The target is anti-sigma F factor from the Terrabacteria group.

Target sequence: MHNEMKSSFLAKSENVIYARTIAVGFLLNLNLEMGVLNEIKTVISEAVTNAIVHGYGSDPSEWVHLNMKYDDEAIEMEVIDYGIGIEDVEKAKEPLYSTKVDEERAGLGFTIMEVFTDRLDVISSLGRGTTVKMKKKYYAK

Starting nanobody, numbered sequentially along the chain: QVQLVESGGGLVQAGGSLRLSCAASGSNLYENVTGWYRQAPGKQRELVAAIFGDRPLEYADSVKGRFTLSRDNAKNTVYLQMNSLKPEDTAVYYCNVFEGIDYWGQGTQVTVSS

Co-folded model of the target and the binder:
């Protein structure tokens, strides 16, 4: 079993809901347990929100890319922005770092992605944008 | 629109217990990351505890073993059981849910006297 999709949408907050919706629709044939689907919705929301808010400063003229694929063993998810990037990826992953420096929120984003997936790769540098790659194994019933 | 209503704060002596409640409308707390943050005077708001579904995600080191998250999905409510309270736990406690953006309650004051 194999499928793949690529999508792009403007960096608008309403498109976080759109991203969650298309992800669930793309995964329908896998018959995932609701808990697994909710975990996937959550990591996509975190990654897309990071791209919109951190990457682009909520500039609605910019584009976020959500790519997904699956086979018989795993789901792969990729969120790409071409925004400001992250200077220190390892520091940004620390759970308490973001909650102490960000007045809105950001404290659990990468923590959630690490906890809910089997692999998290963050590729970023200042001025070059950010690519968040996630892999989640699943077990068909 | 999402609304969060905290309750259960108050004045308690050191060593005592309180249970905070956060009831939500406009958001299903079970399907979203939900948590408690606190802010003491002159300090930044900090994470206390977070939960997703039935899965606790994080407890601050300063509260591990003393504070416990739980939930009642029928009431769309998350609880923070705070045991063995210390004066250092004195703060305004805020409920939070992340659903595309962060939503916050108005906060409930917890004061722990020595």

All structures and outcomes here are computed predictions, not measurements.

## Round 1: position 98

The first replacement is tryptophan in place of Phe98, a CDR3 residue resting against the target's Ser45, Glu46 and Arg105. When you put it into the binder, predicted affinity falls. No reliable pose emerges, but a larger ring may fit this polar patch poorly.

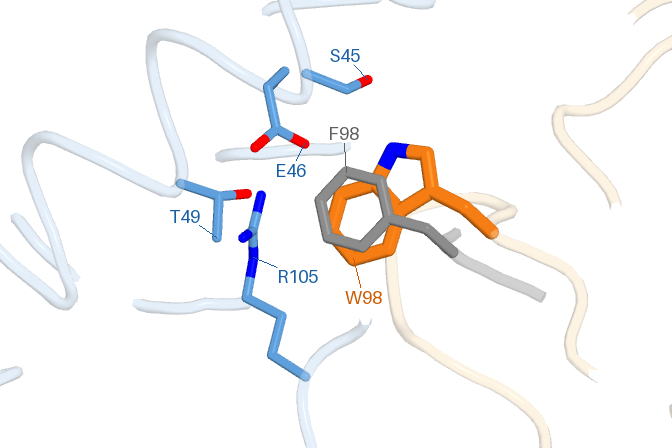
Tryptophan in place of Phe98 near target Ser45, Glu46 and Arg105, with the old side chain gray, the new one orange and target residues blue. Each close-up shows one of several predicted models, with close polar atoms joined by dashes; only those that persist from model to model count as bonds in the text.

## Round 2: position 102

Arginine goes in place of CDR3's Asp102, which forms a salt bridge with target Arg105. This is predicted to impair binding. The model cannot place the variant confidently, plausibly because an attractive charge pair becomes a repulsive one.

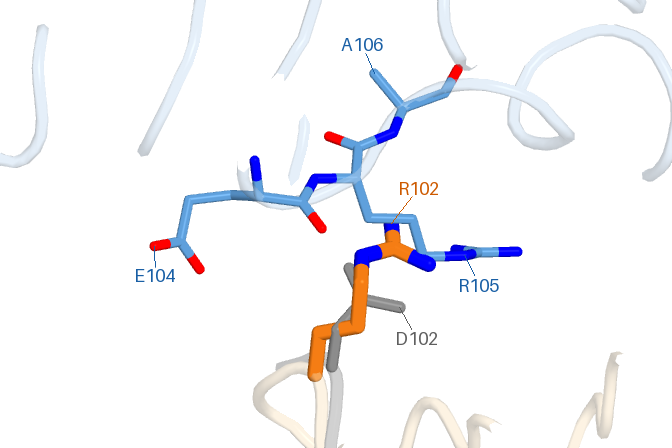
Arginine in place of Asp102, laid onto the earlier pose, near target Glu104 and Arg105.

## Round 3: positions 52, 98 and 100

Tyrosines go in place of Phe52 and Phe98, and serine in place of Gly100. Phe52, in CDR2, contacts target Asn38, Glu39 and Phe116, while Gly100's backbone hydrogen-bonds to target Thr49. So, this variant versus the working design: it is predicted to bind more weakly. Its pose is uncertain, and no single replacement can be blamed.

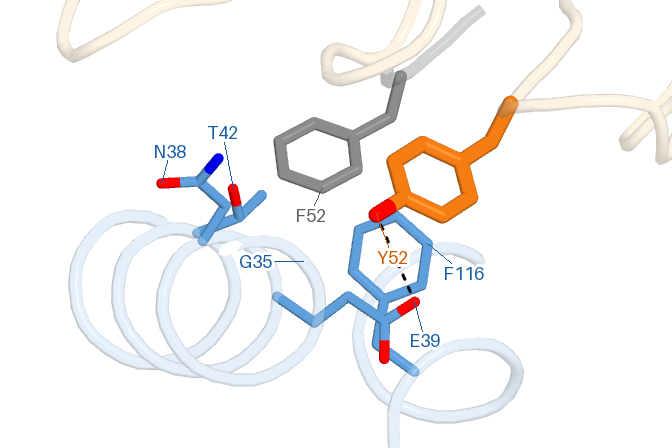
Tyrosine in place of Phe52 near target Asn38, Glu39 and Phe116.

## Round 4: position 52

Now arginine goes in place of Phe52, facing those same target residues. The computed comparison comes out worse, with no dependable pose. Although arginine could pair with target Glu39, hydrophobic contact with Phe116 may matter more.

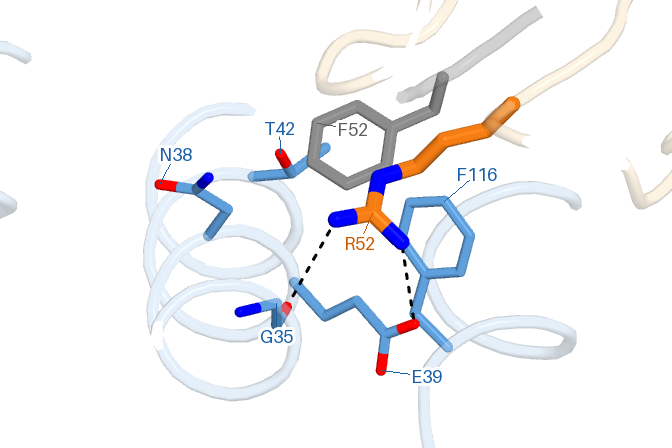
Arginine in place of Phe52 near target Asn38, Glu39 and Phe116.

## Round 5: position 98

Next is arginine in place of Phe98, the ring beside target Ser45, Glu46 and Arg105. With this replacement, predicted affinity rises sharply, and the variant becomes the working design.

Arg98 forms a salt bridge with target Glu46 and lies along Arg105, Leu108 and Ile112. The charge pair and long stem likely outweigh repulsion from Arg105. Binder Ala50 and Glu58 also gain contact with target Leu108 and Pro95, respectively.

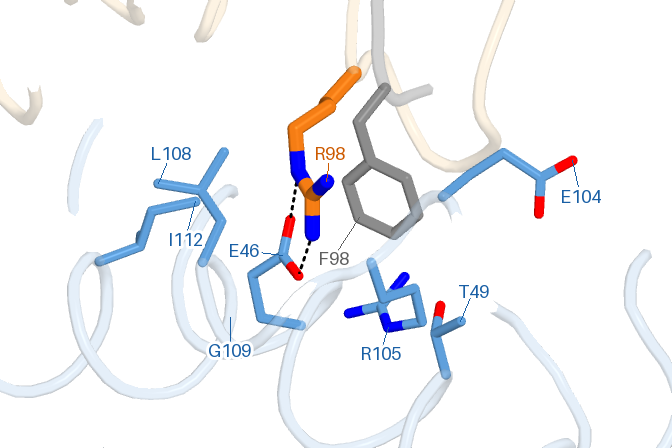
Arginine in place of Phe98 near target Glu46, Arg105, Leu108 and Ile112.

## Round 6: positions 31 and 52

Serine goes in place of CDR1's Glu31, which grazes target Asn38, and valine in place of Phe52, which reaches Asn38, Glu39 and Phe116. The pair is expected to weaken binding. Ser31 still only grazes Asn38, while Val52 keeps just Phe116. Valine may be too short, though neither replacement is tested alone.

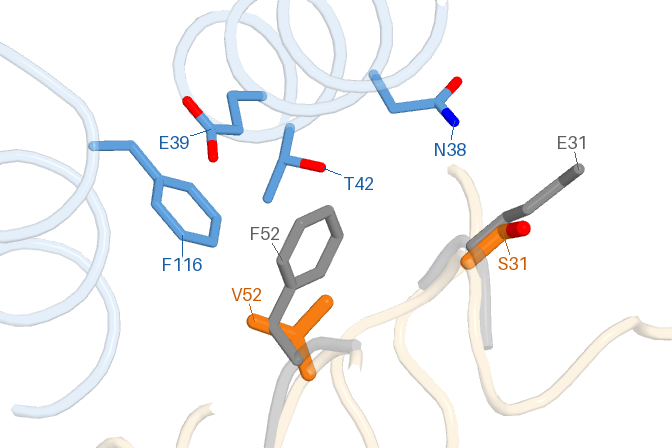
Valine in place of Phe52 and serine in place of Glu31 near target Asn38, Glu39 and Phe116.

## Round 7: position 31

Aspartate goes in place of Glu31, with its faint contact to target Asn38. Set against the working design, the variant is predicted to bind about equally. Asp31 sits against Asn38 and hydrogen-bonds to it, perhaps merely displacing a similar bond to water. The working design keeps Glu31.

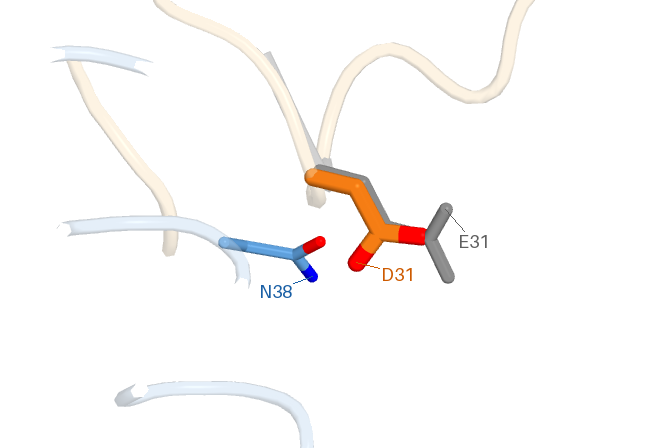
Aspartate in place of Glu31 beside target Asn38.

## Round 8: positions 50, 55 and 58

In CDR2, leucines go in place of Ala50 and Arg55, and aspartate in place of Glu58. On the target, Ala50 touches Leu108, Arg55 pairs with Glu39 and contacts Val115, and Glu58 meets Pro95. The prediction is worse.

Leu50 keeps its partner, but Leu55 and Asp58 only brush target Phe116 and Leu96, respectively. The salt bridge disappears, and binder Leu47 loses target Leu108, possibly crowded out by Leu50.

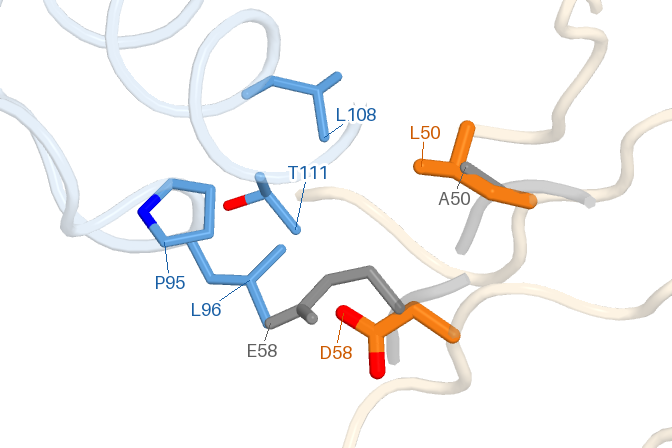
Aspartate in place of Glu58 and leucine in place of Ala50 near target Pro95, Leu96 and Leu108.

## Round 9: positions 55 and 98

Tyrosine goes in place of Arg55 and lysine in place of Arg98, the partners of target Glu39 and Glu46, respectively. When you make both replacements, predicted affinity drops steeply.

Tyr55 finds no stable contact. Lys98 keeps the salt bridge and target Ile112 but stops packing against Arg105 and Leu108, and binder Ala50 loses Leu108 too. Charge alone may be insufficient at 98, although Tyr55 could also explain the drop.

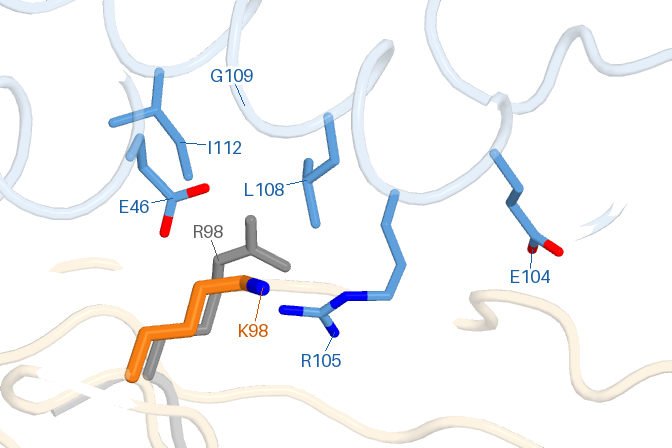
Lysine in place of Arg98 near target Glu46, Arg105, Leu108 and Ile112.

## Round 10: positions 57 and 100

Proline goes in place of CDR2's Leu57, which leans on target Phe116, and threonine in place of Gly100, now skimming target Val16, Arg20, Ser45 and Thr49. Together they are predicted to impair binding.

Pro57 loses steady contact, while Thr100 meets target Val16. Binder Gln44 and Arg55 gain hydrogen bonds to the target's backbone, but Ala50 and Glu58 lose their contacts. Restricting the loop backbones may shift the whole fit.

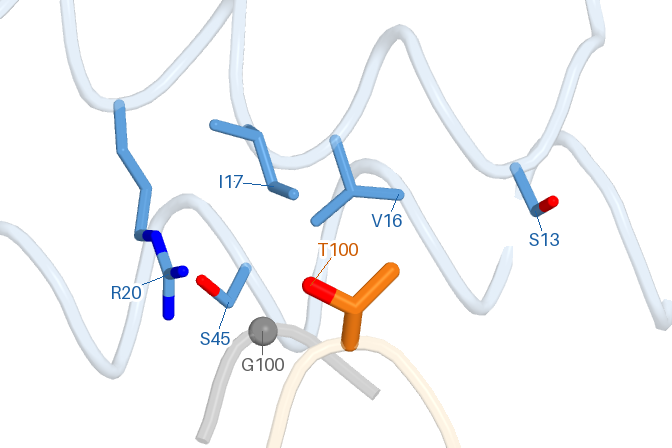
Threonine in place of Gly100 near target Val16, Arg20 and Ser45.

## Round 11: positions 31, 52 and 101

Aspartate goes in place of Glu31, methionine in place of Phe52, and leucine in place of CDR3's Ile101. Glu31 and Ile101 lightly touch target Asn38 and Ser13, respectively, and Phe52 spans Asn38, Glu39 and Phe116. So, variant versus working design: the variant is predicted to bind more tightly, and all three carry forward.

Asp31 hydrogen-bonds to Asn38, flexible Met52 keeps the ring's partners and adds target Thr42, and Leu101 settles against Ser13. Since Asp31 alone was neutral, the gain likely involves Met52, Leu101 or the combination.

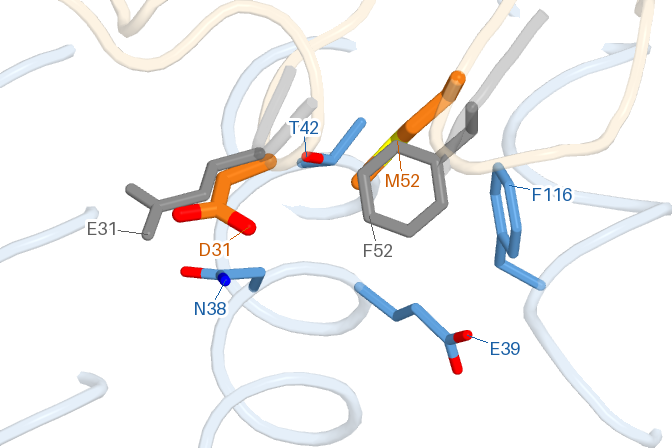
Methionine in place of Phe52 and aspartate in place of Glu31 near target Asn38, Glu39, Thr42 and Phe116.

## Round 12: position 99

Tryptophan goes in place of CDR3's Glu99, which just reaches target Arg20. The modelled result is worse. Trp99 only brushes target Ile17 and Arg20, though binder Arg98 adds contact with target Ile112. A poorly buried ring may not repay the loss of negative charge near Arg20.

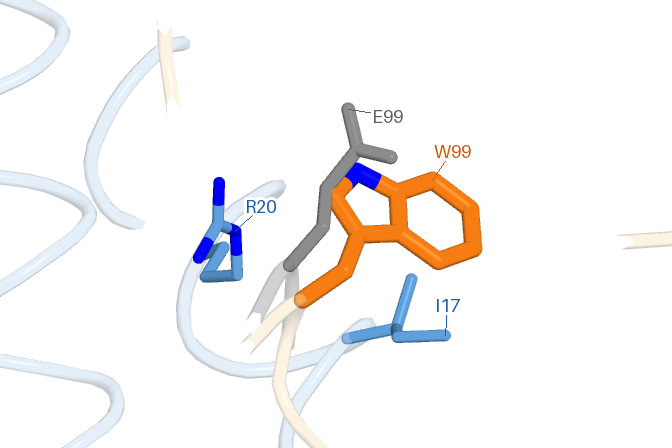
Tryptophan in place of Glu99 near target Ile17 and Arg20.

## Round 13: position 57

Asparagine goes in place of Leu57, the neighbor of target Phe116. When you put it in, predicted affinity holds, and the working design keeps Leu57. Asn57 makes no lasting contact, but others may compensate: binder Val33 reaches target Phe116, and Met52 trades target Asn38 and Thr42 for Ile112 and Val115.

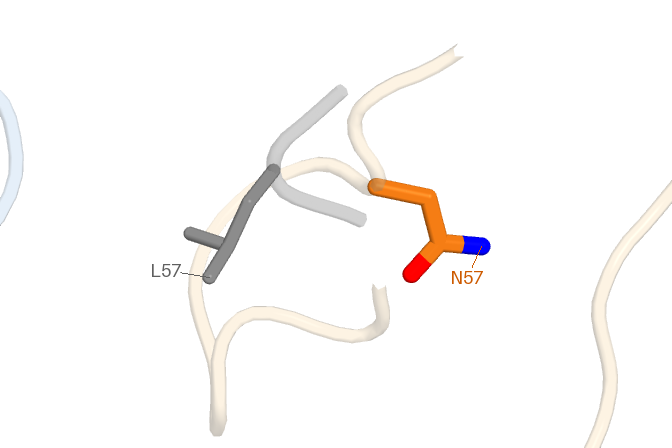
Asparagine in place of Leu57, with the old binder laid onto the new pose and no target residue close enough to draw.

## Round 14: positions 55 and 58

Isoleucine goes in place of Arg55, which now touches only target Val115, and alanine in place of Glu58, which grazes target Pro95, Leu96 and Leu108. The pair is predicted to improve binding and enters the working design.

Ile55 packs against target Phe116, and Ala58 against Leu96. With Arg55's salt bridge already gone, nonpolar side chains likely suit these greasy surfaces better, though their separate contributions are unknown.

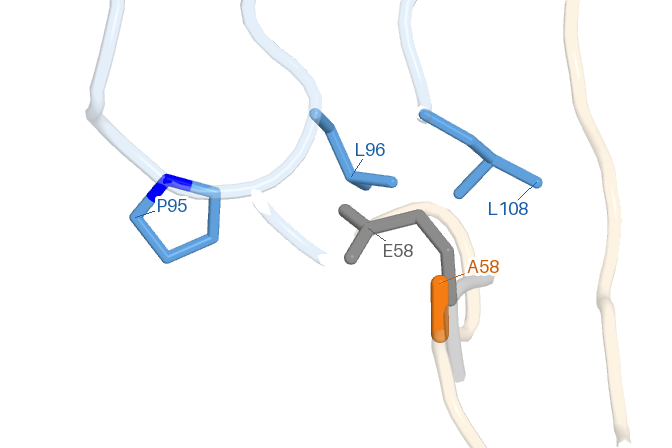
Alanine in place of Glu58 near target Pro95, Leu96 and Leu108.

## Round 15: positions 33, 98 and 100

Methionine goes in place of CDR1's Val33, leucine in place of Arg98, and glutamate in place of Gly100. On the target, Val33 contacts Ile112, Arg98 pairs with Glu46, and Gly100 skims the surface around Ser45. Compared with the working design, this variant is predicted to bind far more weakly. It has no trustworthy pose. Losing the salt bridge is a plausible cause, as is added bulk at 33 or 100.

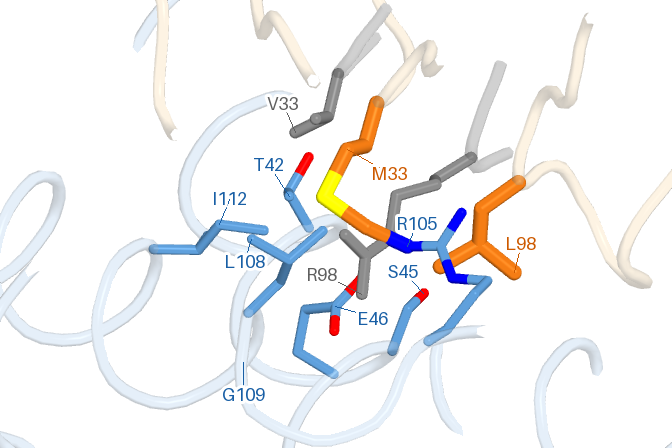
Leucine in place of Arg98 and methionine in place of Val33 near target Glu46, Leu108 and Ile112.

## What the predictions favor

The best design comes from round 14 and carries Asp31, Met52, Ile55, Ala58, Arg98 and Leu101. It has a confidently modelled interface and is predicted to bind far better than the starting nanobody.

Final sequence: QVQLVESGGGLVQAGGSLRLSCAASGSNLYDNVTGWYRQAPGKQRELVAAIMGDIPLAYADSVKGRFTLSRDNAKNTVYLQMNSLKPEDTAVYYCNVREGLDYWGQGTQVTVSS

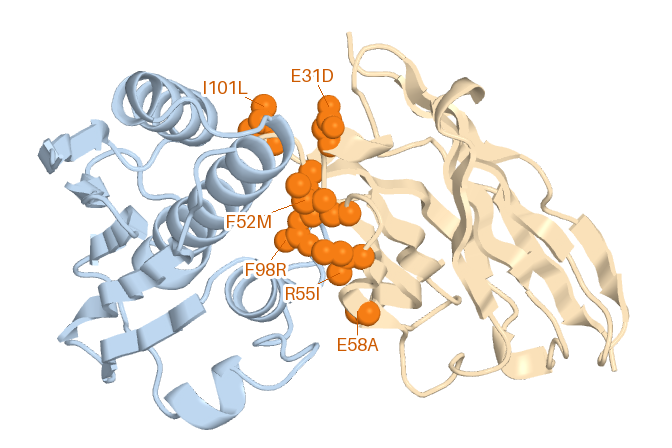
The final complex, with the target pale blue, the binder pale orange and the changed side chains as orange spheres.

The predictions favor two salt bridges from the binder's CDR3: Arg98 to target Glu46, and Asp102 to target Arg105. Beside these, they favor nonpolar side chains, with binder Val33 on target Ile112, Leu47 and Ala50 on Leu108, Met52 and Ile55 on Phe116, and Ala58 on Leu96. Binder Leu101 covers target Ser13 and Ile17, while positions 31 and 57 tolerate some polar alternatives.

They argue against tryptophan at binder positions 98 or 99 and arginine at 52 or 102. Glycine looks safest at 100, although every alternative there came with other replacements.